Researcher: The target is a DUF4926 domain-containing protein, and the site is a patch of strands and adjoining loops. Our binder is a nanobody, and numbering is sequential along each chain.

Target: MDIKELDTVVLECDIAESGLAKGDIGAVVQLYSRDAVEVEFVTASGRTQALVTLKPTQIRALGPRDMPAVRQVSVA

Starting nanobody: QLQLVESGGGLVQPGGSLRLSCEASGFLSIFDRVGWYRQAPGKQRELVAFIRSDGSTKYADSVKGRFTISRDNAKNTVYLQMNSLRPEDTAIYYCAAIERSGGYYTGYWGKGTPVTVSS

The predicted pose of the binder on its target:
Amino acid sequence: MDIKELDTVVLECDIAESGLAKGDIGAVVQLYSRDAVEVEFVTASGRTQALVTLKPTQIRALGPRDMPAVRQVSVA
Amino acid sequence: QLQLVESGGGLVQPGGSLRLSCEASGFLSIFDRVGWYRQAPGKQRELVAFIRSDGSTKYADSVKGRFTISRDNAKNTVYLQMNSLRPEDTAIYYCAAIERSGGYYTGYWGKGTPVTVSS
Repeated sequence: MDIKELDTVVLECDIAESGLAKGDIGAVVQLYSRDAVEVEFVTASGRTQALVTLKPTQIRALGPRDMPAVRQVSVA
Repeated sequence: QLQLVESGGGLVQPGGSLRLSCEASGFLSIFDRVGWYRQAPGKQRELVAFIRSDGSTKYADSVKGRFTISRDNAKNTVYLQMNSLRPEDTAIYYCAAIERSGGYYTGYWGKGTPVTVSS
């Protein structure tokens, strides 16, 4: 997986403690040398839902066959 | 094509200060975030700081309290004020920005400005 800073990534698993679900789309903020990636997930208005450090196995690059969809986050 | 141009790098002694500038060729306001990454020789590129469209900021732990990011939308410029510089801050500093459109992110990188902290 060739993930770089500023790339679009798709979450492959739910992360309930951060209000995130499989299929959520985020942007890579930082790559770490120990197989970890920091990703920011934002709502449509641009407000940060979560800024989390993930393993590469928890994300994938957005692909040419992906159809982005909307999901409403829970009321705070 | 939108461009990011850094300036303000150079040679400085430990304990000194520098201010980096990043000027965008288009509207700075189109970016979801703008900030700085750095890369020292033989090391992985690391985030230094960024500022979001709502004005909130994030700093790497290694620079907190010493560096301050700010922006001036009228000048389409983002600044990094670097105080109390250490030899470990020696790196090429890259301006970086991300635009969010239609569920996708588009990343932009400057060419980099070198900073050397040495006696």

Modeller: The structures are modelled, so every effect on binding is a prediction rather than a measurement.

Researcher: Binder Tyr108, in CDR3, only grazes target Leu6. Might the Tyr108 to Asn variant be expected to bind more poorly?

Modeller: Yes, poorer binding is expected. No reliable bound arrangement emerges, and so slight a contact hardly explains the loss. The starting design remains our reference, meaning the best so far.

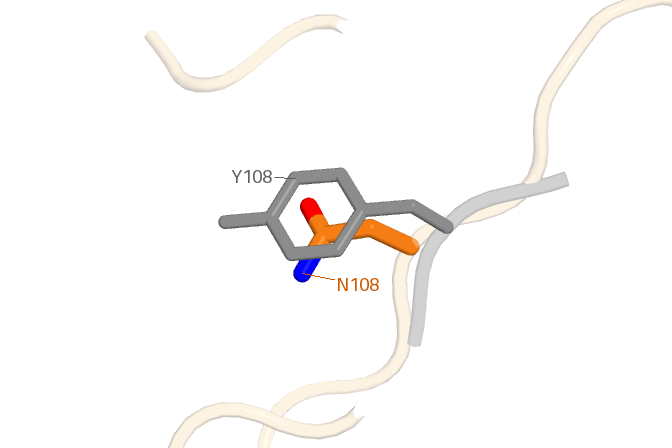
Tyr108 to Asn, with the old side chain gray and the new one orange; target residues, blue in other close-ups, are too distant to appear. These views use one predicted model apiece and draw its polar contacts as dashes; the text counts only contacts that most of the models share.

Researcher: CDR3's Tyr104 rests against target Leu62. Describe how Tyr104 to Ile binds compared with the reference.

Modeller: It is predicted to bind much as the reference does, and is not kept. Isoleucine still reaches Leu62, suggesting that this contact needs no ring.

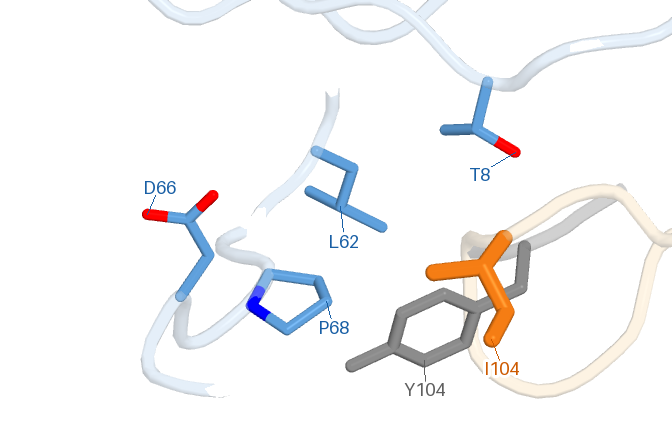
Tyr104 to Ile, with target Thr8, Leu62, Asp66 and Pro68.

Researcher: Binder Tyr105 lies over target Thr8, Gly26 and Ala27, with its backbone hydrogen-bonded to Thr8. Should Tyr105 to Leu be considered a downgrade?

Modeller: Yes, a predicted downgrade. Leucine keeps those contacts, but binder Arg100 leaves target Val42, and binder Gln44 loses its hydrogen bond to the backbone of target Ser33. A flat ring may seat the nanobody better.

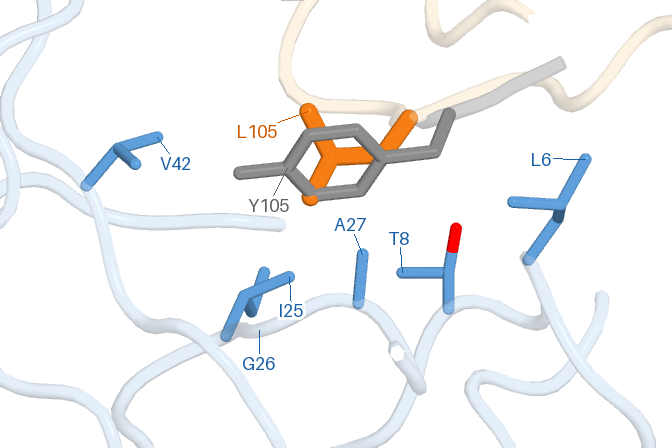
Tyr105 to Leu, with target Thr8, Gly26, Ala27 and Val42.

Researcher: CDR3's Arg100 touches target Val42 and Ala44 and hydrogen-bonds to the Ala44 backbone. Rank Arg100 to Glu against the reference.

Modeller: The reference is predicted to bind far more strongly. The variant finds no convincing placement. Glutamate's side chain cannot donate that hydrogen bond, and its charge probably suits this acidic target poorly.

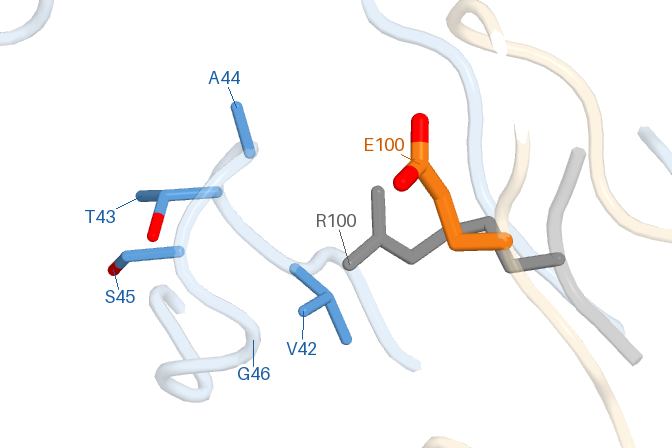
Arg100 to Glu, beside target Val42 through Gly46.

Researcher: Predict the effect on complex formation of changing that same residue, Arg100 to Tyr.

Modeller: Complex formation is predicted to be disfavoured. Tyrosine makes no lasting contact, and binder Gln44 loses its bond to target Ser33, although binder Tyr105 gains target Ile25. Both replacements suggest that arginine's reach and hydrogen bonding matter here.

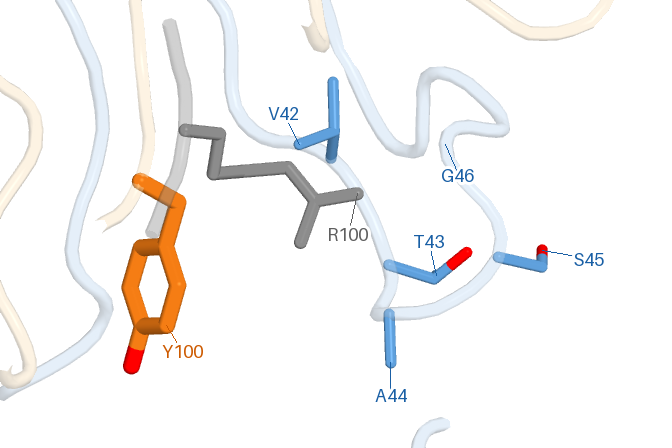
Arg100 to Tyr, beside target Val42 through Gly46.

Researcher: Back at the binder ring over target Thr8, Gly26 and Ala27, does Tyr105 to Phe damage the interface?

Modeller: No, it is predicted to benefit binding, and becomes the reference. Phenylalanine keeps tyrosine's contacts and adds target Ile25 and Val42. Without the hydroxyl, the ring probably settles more comfortably among these nonpolar side chains.

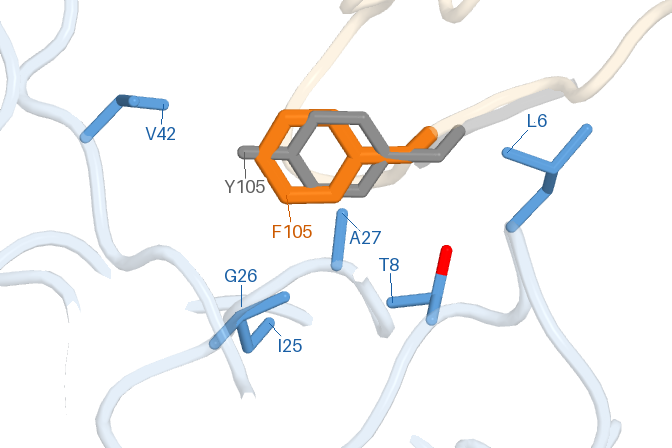
Tyr105 to Phe, with target Thr8, Ile25, Gly26, Ala27 and Val42.

Researcher: With binder Phe105 now covering that patch, might Phe105 to Val bind more poorly?

Modeller: Yes, much poorer binding is expected. The model yields no trustworthy complex, plausibly because valine is too short to span the patch.

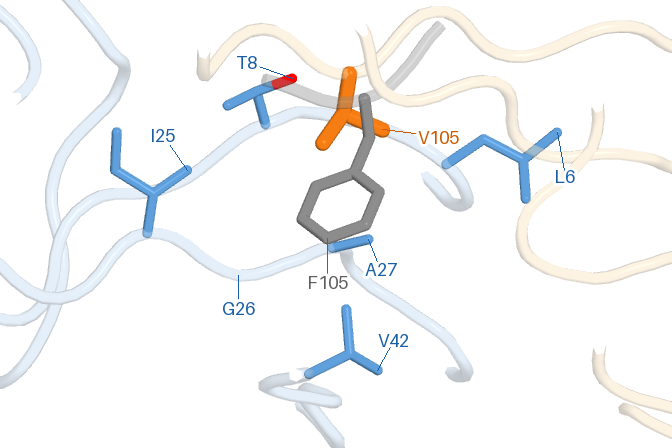
Phe105 to Val, with target Thr8, Ile25, Gly26, Ala27 and Val42.

Researcher: CDR2's Arg52 forms a salt bridge with target Glu40 and a hydrogen bond with target Thr48. How does Arg52 to Phe compare with the reference?

Modeller: Predicted binding is about equal, so Arg52 stays. The ring lies against target Val29, Glu40 and Leu51. Binder Arg33 gains target Val42, and both it and binder Ser53 bond to the backbone of target Gly46. Meanwhile, binder Gln44 and Leu47 lose hydrogen bonds to target Leu31 and Gln30, and binder Lys58 leaves Leu51. The gains and losses seem to cancel.

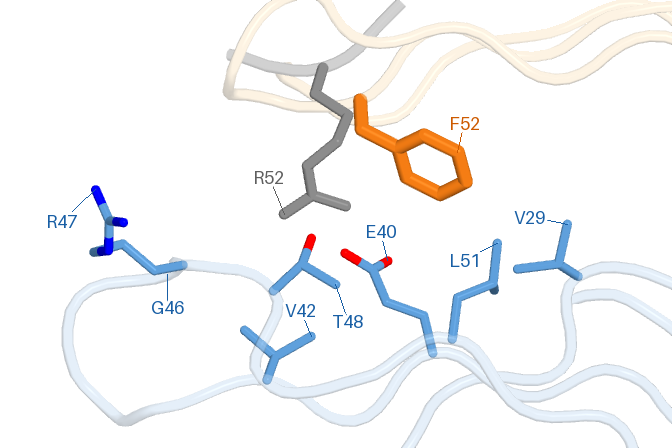
Arg52 to Phe, with target Val29, Glu40, Thr48 and Leu51.

Researcher: CDR3's Gly107 just brushes target Leu6. Would Gly107 to Leu count as a downgrade?

Modeller: Yes, a large one in the predictions, with no dependable binding geometry. There may be no room for a side chain, or the loop may need glycine's flexibility.

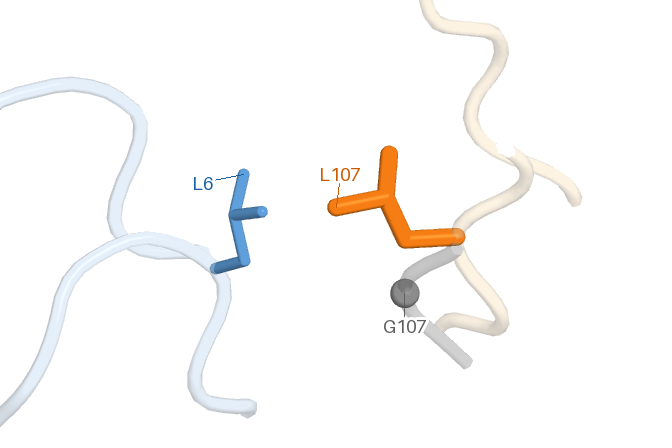
Gly107 to Leu, beside target Leu6.

Researcher: CDR3's Ile98 sits against target Leu6. Which binds more strongly, Ile98 to Leu or the reference?

Modeller: The variant is predicted to be stronger and becomes the reference. Leucine still meets Leu6, while binder Lys58 gains target Val29 and binder Phe105 loses target Ile25. Leucine's branching may fit better, but the contacts offer no clear explanation.

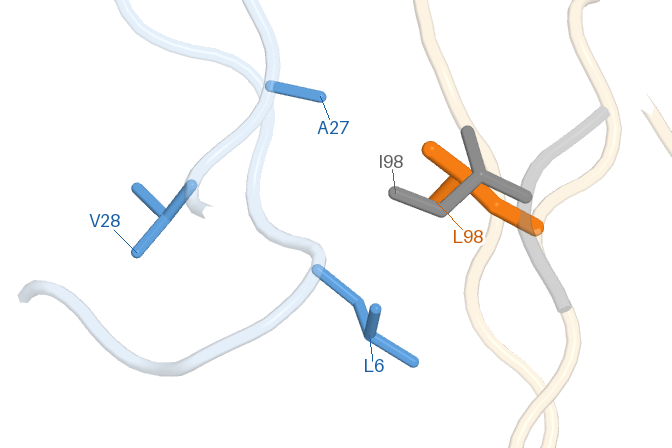
Ile98 to Leu, with target Leu6, Ala27 and Val28.

Researcher: CDR1's Arg33 has a salt bridge to target Glu40. Predict what Arg33 to Asn does to complex formation.

Modeller: It is predicted to be disfavoured. Asparagine hydrogen-bonds to Glu40 instead. Other contacts shift both ways: binder Leu98 gains target Ala27, for example, while binder Phe105 loses its packing against target Thr8. Giving up the charge pair is the likely cost.

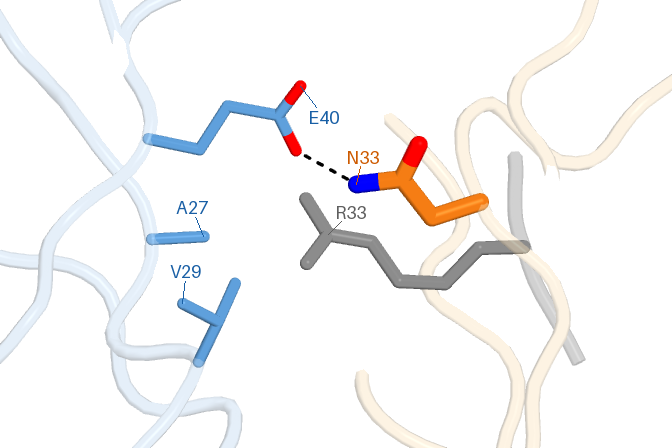
Arg33 to Asn, with target Ala27, Val29 and Glu40.

Researcher: CDR2's Ser53 has no persistent contact with the target. Can you tell me whether Ser53 to Arg harms the interface?

Modeller: Binding is expected to hold, and the reference is unchanged. Arginine finds no partner either. Binder Arg100 loses its bond to target Ala44, perhaps offset by binder Asp32 no longer sitting close to the like-charged target Glu40.

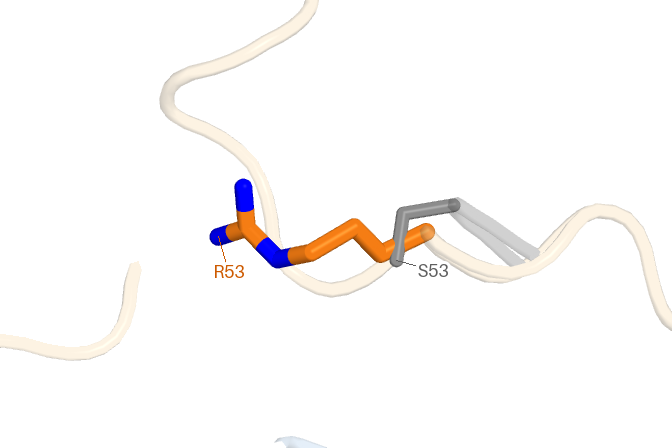
Ser53 to Arg, with no target residue near enough to draw.

Researcher: With Leu98 in place, binder Phe105 touches target Thr8, Gly26, Ala27 and Val42. Might Phe105 to Val bind more poorly in this background?

Modeller: Yes, far poorer binding is again expected, with no credible complex. Leu98 apparently cannot compensate for the missing ring.

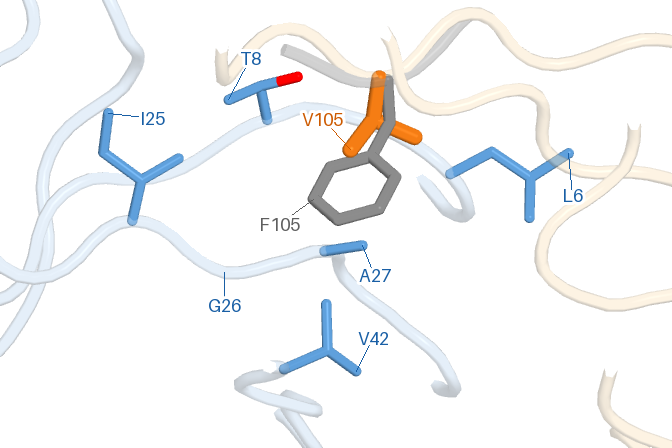
Phe105 to Val, with target Thr8, Gly26, Ala27 and Val42.

Researcher: CDR1's Asp32 holds its negative charge near target Glu40. Describe how Asp32 to His binds relative to the reference.

Modeller: It is predicted to bind more tightly and becomes the reference. Histidine hydrogen-bonds to Glu40 and nestles against it and target Val42. Binder Arg33 gains a bond to the backbone of target Val28, and binder Arg52 one to target Thr48. Binder Leu98 reaches target Ala27, though binder Lys58 leaves target Val29. Exchanging repulsion for a hydrogen bond probably drives the gain.

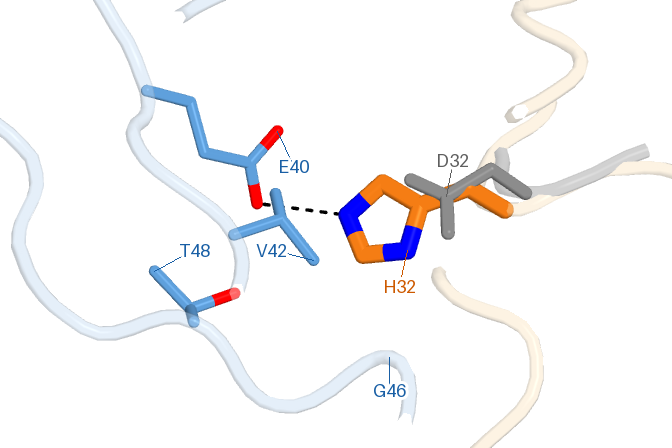
Asp32 to His, with target Glu40, Val42, Gly46 and Thr48.

Researcher: Binder Leu98 now contacts both target Leu6 and Ala27. Is Leu98 to Thr a downgrade?

Modeller: Yes, a computed downgrade. Threonine only skims both residues, and binder Arg33 loses its bond to target Val28. The smaller, more polar side chain probably underfills the space.

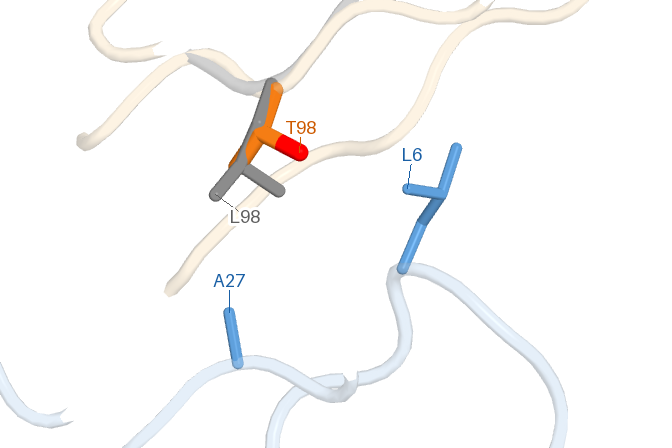
Leu98 to Thr, with target Leu6 and Ala27.

Researcher: At that same contact with Leu6 and Ala27, rank Leu98 to Met against the reference.

Modeller: The reference is predicted to bind more strongly. Methionine keeps Ala27 but loses Leu6, suggesting that shape matters as well as hydrophobicity.

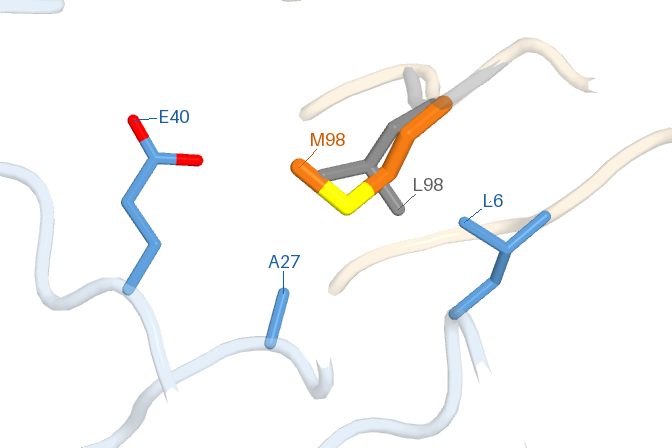
Leu98 to Met, with target Leu6, Ala27 and Glu40.

Researcher: Which design comes out best overall?

Modeller: The one carrying Tyr105 to Phe, Ile98 to Leu and Asp32 to His. It is predicted to bind far better than the start, with a confidently modelled interface.

Its sequence: QLQLVESGGGLVQPGGSLRLSCEASGFLSIFHRVGWYRQAPGKQRELVAFIRSDGSTKYADSVKGRFTISRDNAKNTVYLQMNSLRPEDTAIYYCAALERSGGYFTGYWGKGTPVTVSS

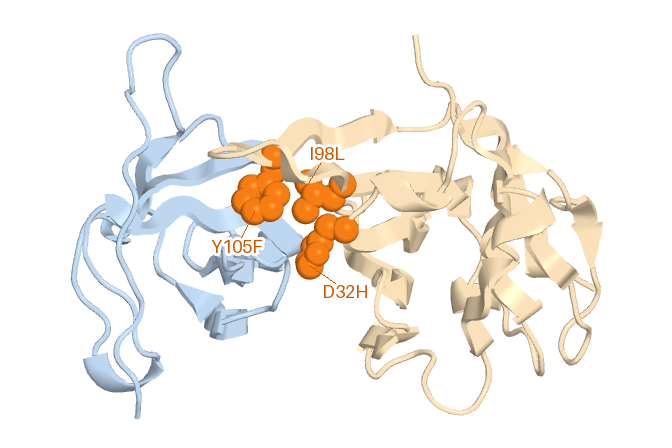
The final complex, with the target pale blue, the binder pale orange, and the changed side chains His32, Leu98 and Phe105 as orange spheres.

Researcher: What does this target want from a binder?

Modeller: The predictions favour well-shaped nonpolar side chains in CDR3: Phe105 over target Thr8, Gly26, Ala27 and Val42, and Leu98 against target Leu6 and Ala27. They also favour hydrogen-bond donors and positive charge, with binder His32, Arg33 and Arg52 around target Glu40, and binder Arg100 reaching the backbone of target Ala44. Binder positions 52, 53 and 104 each tolerate the one mutation tried.

Other modelled contacts are untested by mutation. Binder Arg45 and Lys58 pair with target Glu5 and Glu38, framework Tyr37, Gln44 and Leu47 hydrogen-bond along target Val29 to Leu31, and framework Trp109 covers target Glu5 and Leu6.

On the binder, the predictions argue against acidic residues at 32 or 100, giving up arginine at 33 or 100, losing the ring at 105, threonine or methionine at 98, bulk at 107 and asparagine at 108.